Reading a nanobody interface on venom allergen 4

The target is venom allergen 4 from the fire ant Solenopsis geminata: VDIKELKIMNRILEKCIRTVPKGENDPINPLKNVNVLYCAFSKRGIFTPKGVNTKQYINYCEKTIINPADIKQCKKLISKCIKKVYDRPGPIIERSKNLLSCVLKKGVLELTVYGKKK

The starting binder is a 124-residue nanobody: EVQLVESGGGVVQPGRSLRLSCAASGFHMILYDMHWVRQAPGKGLEWIGYIDLGGNTDYNPSLKSLVTISRDDSTNTLYLQMNSLRAEDTAIYYCAKSDVAVPKSGGIDYLDYWGKGTLVTVSS

The site combines a helical face of the target, carrying L6, K7, N10, L13, E14 and I17, with a patch around N29 and L31 and a loop near the C-terminus that includes V113 and Y114. The binder's CDR1 loop reaches across the helix and the patch, CDR2 meets the C-terminal loop, and CDR3 rests on target L6 and K7. Numbering runs sequentially along each chain, with no antibody scheme. All structures and outcomes here are computed, not measured.

Problem: Binder L53, in CDR2, lies against target V113 and Y114. Does L53A improve predicted binding?

Solution: No, it is roughly neutral, so the starting design stays. Alanine keeps only Y114, while binder D52 gains a salt bridge to target K118 and binder N56 a hydrogen bond to target G115. These may offset the lost packing.

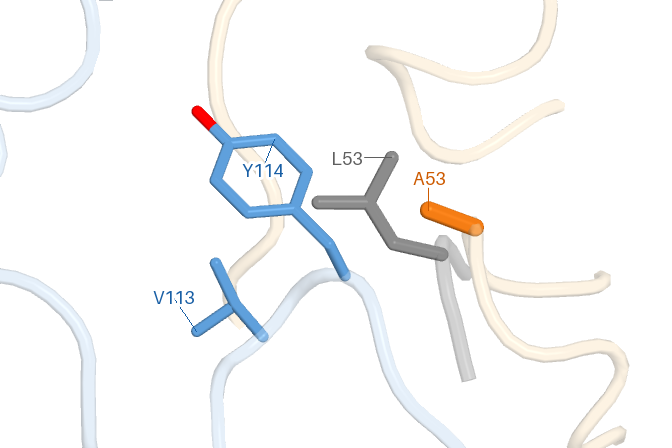
L53A beside target V113 and Y114, with the old side chain gray, the new one orange and target residues blue. Only one of the repeated predictions is pictured each time, with dashes for its possible hydrogen bonds; the text goes by what most predictions agree on, which may be fewer bonds.

Problem: Binder I30 rests on target N29, A101 grazes target I3, and L111 has no steady contact. Does I30V+A101G+L111I reduce predicted affinity?

Solution: Yes, it reduces it, and the variant is dropped. The binder can no longer be placed with confidence, so contacts cannot show which change is responsible.

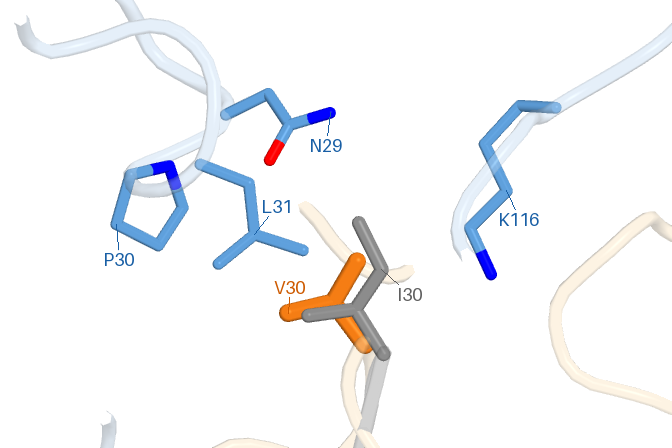
I30V with target N29, P30, L31 and K116.

Problem: Binder F27, in CDR1, only brushes target E14. Should F27I be considered a gain-of-binding variant?

Solution: No, it is predicted to lose binding, and no reliable complex emerges. With so little direct contact, the aromatic ring may matter by supporting the shape of CDR1. F27 stays.

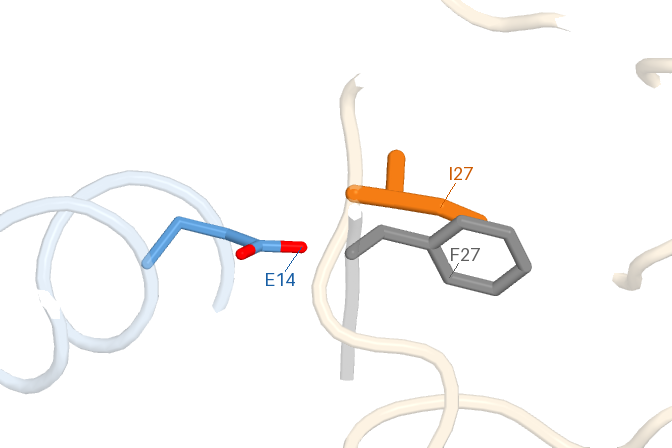
F27I beside target E14.

Problem: Binder I30 touches target N29, while D33 in CDR1 and I108 in CDR3 make no lasting contact. With I30V+D33A+I108L, would the binder hold on more firmly?

Solution: Yes, far more firmly in the prediction, and this becomes the best design so far. V30 sits on target P30. Binder A101 and V102 reach target Y114 and V113 respectively, while D99 leaves target K7. Removing the charge at position 33 might help the loops settle, but no single change can take the credit.

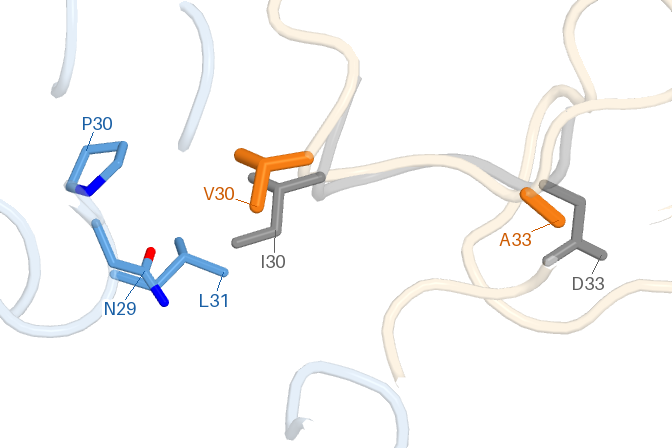
I30V+D33A with target N29, P30 and L31.

Problem: Binder G54, in CDR2, shares a backbone-to-backbone hydrogen bond with target K117. Does G54E make the binder bind better?

Solution: No, it is predicted to bind far worse. Glutamate lies against target G115, K116 and K117, but the hydrogen bond is gone. An acid beside lysines looks attractive, yet glycine probably allows a backbone shape or close approach that a side chain hinders. G54 stays.

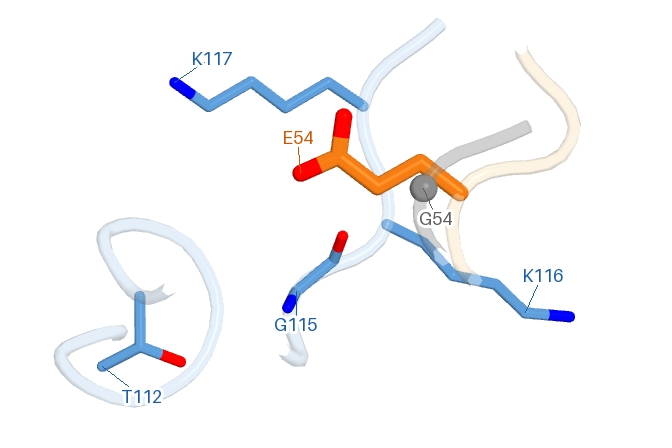
G54E with target T112, G115, K116 and K117.

Problem: Binder V30 sits on target P30, L53 leans on target Y114, and N56 skims target K117. Does V30N+L53V+N56I improve binding?

Solution: No, it makes predicted binding far worse and is set aside. There is no trustworthy pose to inspect. A polar amide against proline or two beta-branched residues in CDR2 could each be costly, but their effects cannot be separated.

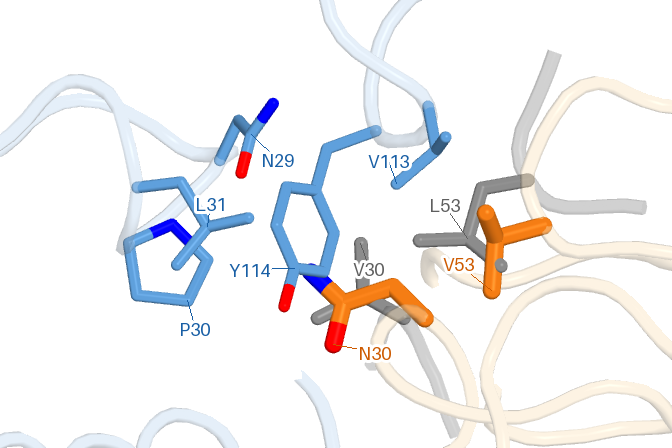
V30N+L53V with target N29, P30, L31, V113 and Y114.

Problem: Binder H28, in CDR1, hydrogen-bonds to target E14 through both backbone and side chain, and lies against E14 and I17. Does H28N reduce affinity?

Solution: Yes, computed affinity falls, so H28 stays. Asparagine keeps the same kinds of contact, and CDR3 even adds some with target I3, L6 and K7. The contacts do not explain this loss.

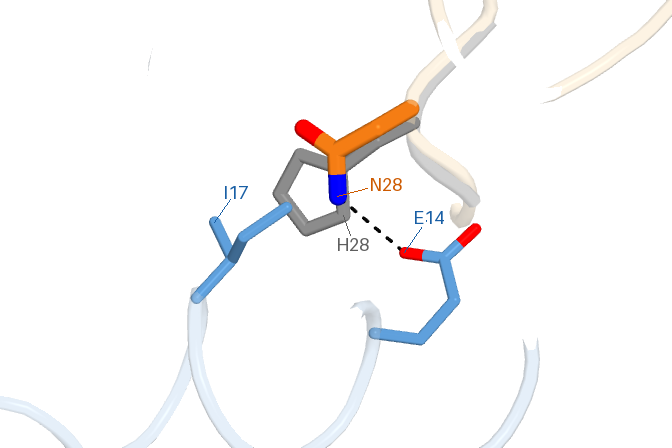
H28N with target E14 and I17.

Problem: Binder V30 touches target P30, Y32 rests on target N10 and hydrogen-bonds to E14, and G54 bonds to the backbone of target K117. Does V30F+Y32K+G54Q count as a gain of binding?

Solution: No, it brings a large predicted loss and is discarded. The binder's placement becomes uncertain. Losing glycine 54 was already costly alone, although the added bulk at 30 or the missing ring at 32 could also contribute.

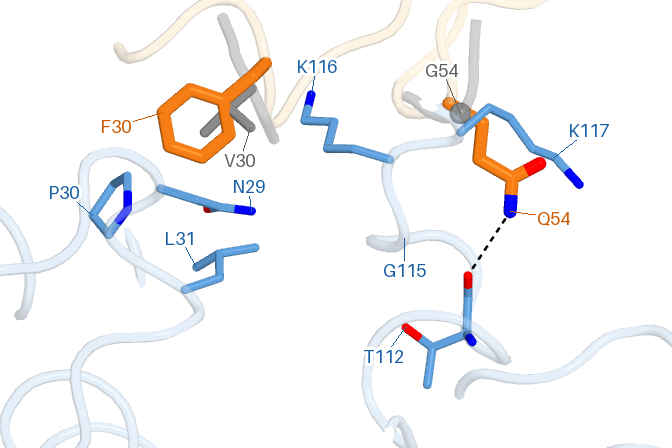
V30F+G54Q with target N29 to L31 and G115 to K117.

Problem: Binder H28 bonds to target E14 and touches both E14 and I17. Would H28T give a firmer hold?

Solution: No, the modelled hold is weaker, and histidine is kept. Threonine preserves the hydrogen bonds and the I17 contact but stops packing against E14, and binder A101 loses target Y114. Since asparagine also falls short, the histidine ring may fit this surface better than a small polar group.

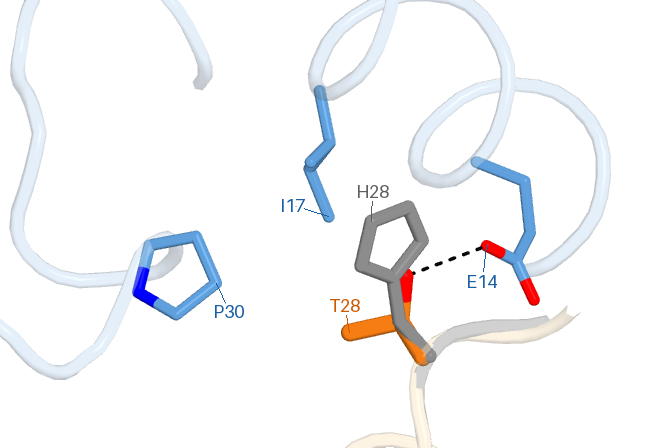
H28T with target E14, I17 and P30.

Problem: Binder L53 leans on target Y114, while M29 in CDR1 and G107 in CDR3 have no stable contact. Does M29I+L53A+G107N make the binder bind better?

Solution: Yes, predicted binding goes up, making this the best design so far. A53 still touches Y114, binder N56 hydrogen-bonds to the backbone of target G115 and K117, and D99 returns to target K7. A smaller residue 53 may let CDR2 settle closer. However, L53A alone was neutral in the starting design, so the other changes or the new background probably matter.

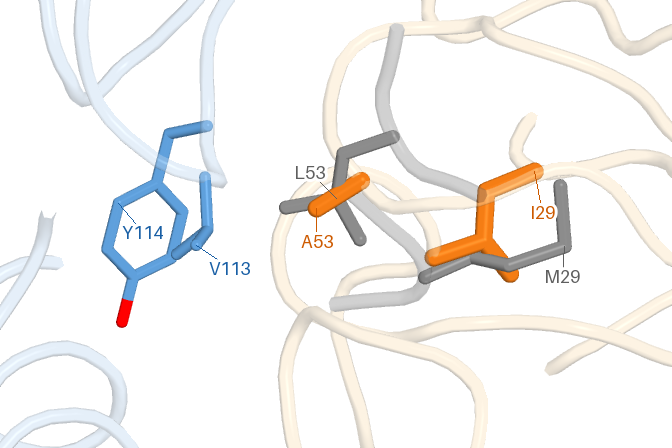
L53A+M29I with target V113 and Y114.

Problem: Binder K104, in CDR3, sits near target K7, another positive charge. Does K104R improve binding?

Solution: Yes, predicted binding improves, and R104 joins the best design so far. Arginine is still positive and still near K7, so the contacts offer no clear explanation. Its more widely spread charge may be easier to accommodate.

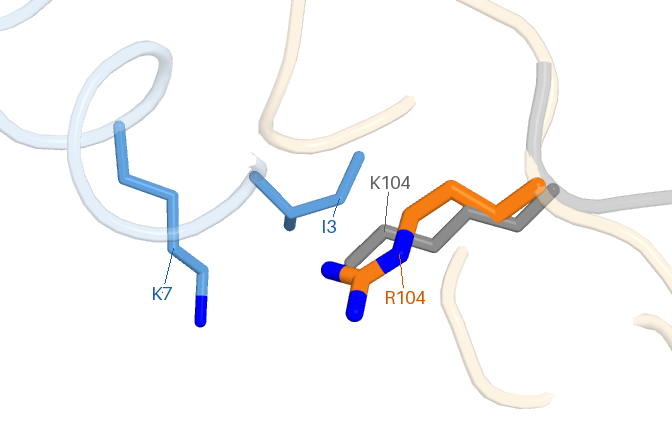
K104R with target I3 and K7.

Problem: Binder L31, in CDR1, nestles against target L13, E14 and L31, and its backbone bonds to target N10. Does L31T reduce affinity?

Solution: Yes, predicted affinity drops sharply, so leucine stays. Threonine keeps target N10 and L31 and adds a hydrogen bond to E14, but no longer packs against L13 or E14. Binder Y32 trades its E14 hydrogen bond for simple contact, and A101 loses target V113. A new polar bond apparently cannot replace leucine's hydrophobic bulk.

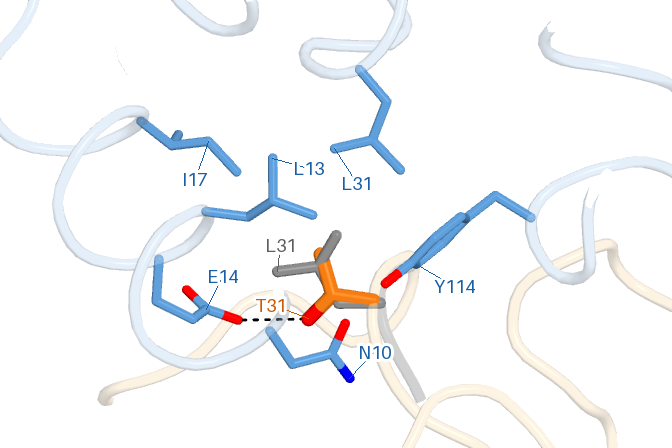
Binder L31T with target N10, L13, E14, I17, L31 and Y114.

Problem: Binder F27 brushes target E14, Y32 engages target N10 and E14, and N56 bonds to the backbone of target G115 and K117 while lying along K116 and K117. Is F27L+Y32N+N56S a gain-of-binding variant?

Solution: No, its predicted binding is far worse, and it is not kept. L27 still brushes E14, but N32 has no steady contact and S56 retains only the K117 bond. The salt bridge from binder D99 to target K7 also goes. New contacts, including a salt bridge from binder D52 to target K117, do not compensate. The shorter side chains at 32 and 56 are plausible causes, though neither is tested alone.

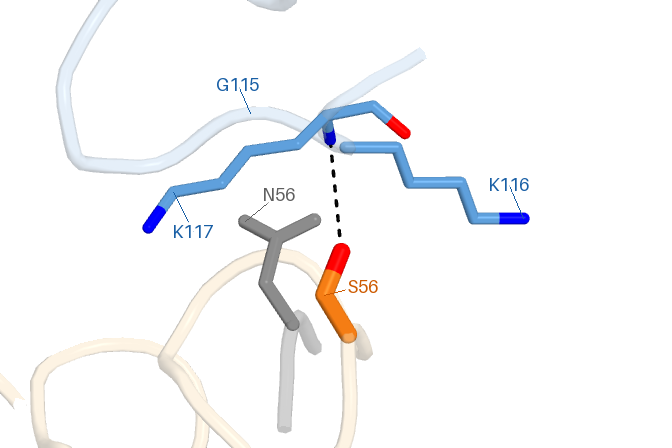
N56S with target G115, K116 and K117.

Problem: Binder G54 now only skims target V113 to K116, A101 rests on target V113 and Y114, and P103 has no steady contact. Would G54A+A101G+P103S hold the target more firmly?

Solution: No, less firmly by prediction, so it is dropped. A54 gains a backbone bond to target V113, but binder G55 and N56 lose their bonds to target K116 and G115 respectively. G101 merely grazes target N10 and V113. The added methyl may shift CDR2, while the removed one may cost CDR3 some packing.

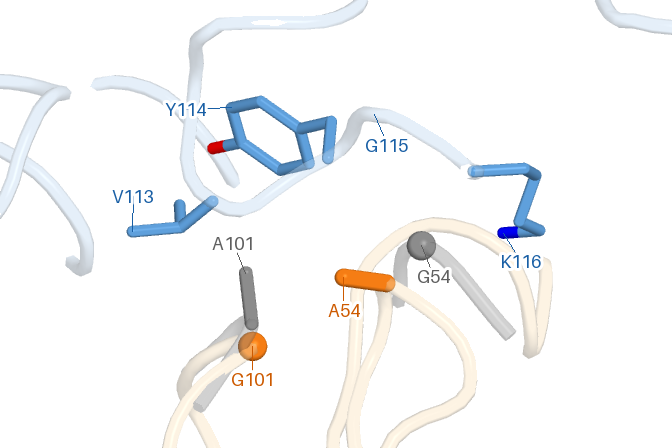
G54A+A101G with target V113, Y114, G115 and K116.

Problem: Binder H28 holds target E14 and I17, V30 meets target P30, and L31 engages target N10, L13, E14 and L31. Does H28R+V30N+L31R make the binder bind better?

Solution: No, it is predicted to bind far worse, with no dependable pose, and is discarded. Long, charged arginines and a polar amide probably suit this partly hydrophobic surface poorly, despite the acidic E14 nearby.

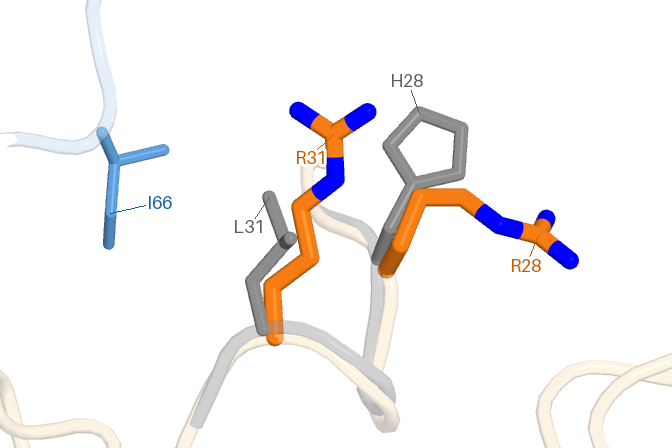
L31R+H28R with target I66, the old binder laid onto the new pose.

Problem: Binder V100, in CDR3, sits against target L6 and K7. Does V100Y improve binding?

Solution: No, it makes predicted binding worse, and valine stays. Tyrosine keeps both contacts and reaches target I3, but binder D99 loses its salt bridge to target K7 and G55 its bond to target K116. The larger ring may nudge the binder away from those partners.

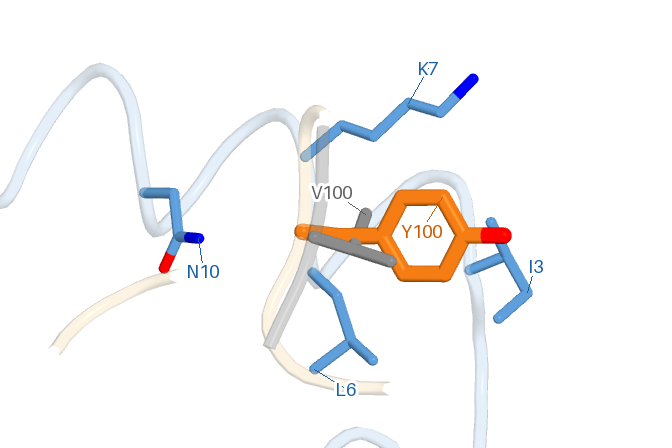
V100Y with target I3, L6, K7 and N10.

Problem: Binder A101 rests on target V113 and Y114, P103 makes no lasting contact, and R104 lies near target K7. Does A101G+P103S+R104V reduce affinity?

Solution: No, predicted affinity stays about the same, and the best design so far is unchanged. G101 hardly reaches the target, V104 has no steady contact, and binder G55 loses its bond to target K116. Relief of charge repulsion, plus new packing of binder Y110 against target I3 and K7, may balance this. The result hints that G54A hurt the earlier variant with A101G+P103S, unless R104V masks their cost here.

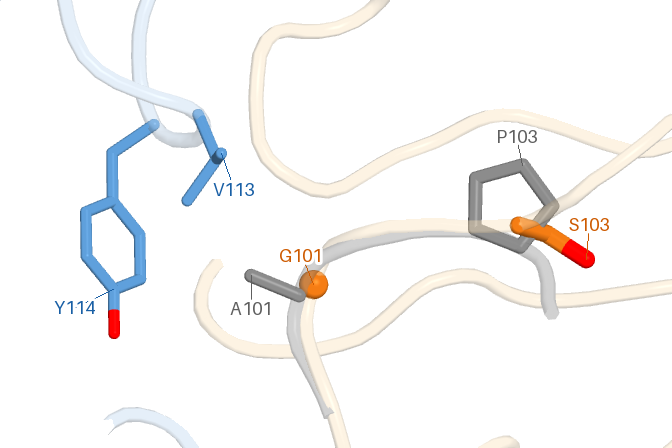
A101G+P103S with target V113 and Y114.

The best design overall carries M29I+I30V+D33A+L53A+K104R+G107N+I108L. It has a confidently modelled interface and is predicted to bind far better than the start. Its sequence is: EVQLVESGGGVVQPGRSLRLSCAASGFHIVLYAMHWVRQAPGKGLEWIGYIDAGGNTDYNPSLKSLVTISRDDSTNTLYLQMNSLRAEDTAIYYCAKSDVAVPRSGNLDYLDYWGKGTLVTVSS

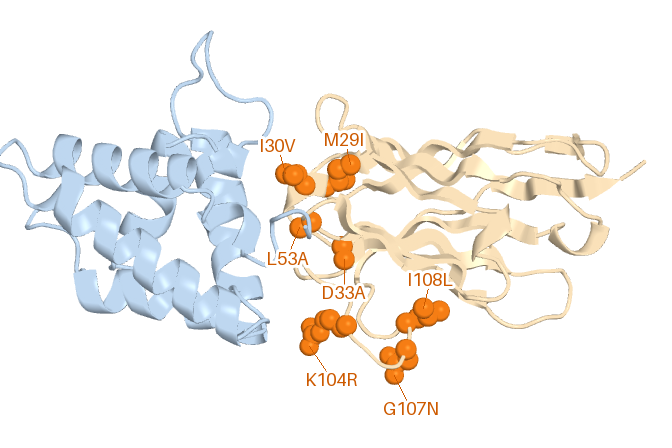
The final complex, with the target pale blue, the binder pale orange and side chains that differ from the start as orange spheres.

What does this target want from a binder? In CDR1, the predictions favor histidine at 28 and tyrosine at 32, both hydrogen-bonding to target E14, and a hydrophobic leucine at 31 against target L13 and L31. Valine at binder position 30 covers target P30, and phenylalanine is preferred at 27 despite its slight contact.

In CDR2, they favor a compact loop along the target's C-terminal backbone: alanine suffices at 53, glycine is preferred at 54, and G55 and N56 supply hydrogen bonds. In CDR3, the favored design pairs D99 with target K7 and sets small hydrophobic residues at 100 to 102 against target L6, K7, V113 and Y114. Arginine outranks lysine at binder position 104.

The predictions argue against a side chain at binder position 54, a polar residue at 31, a small polar replacement at 28 and a bulky ring at 100. Extra contacts alone are a poor guide, since several variants gain them and still lose predicted binding.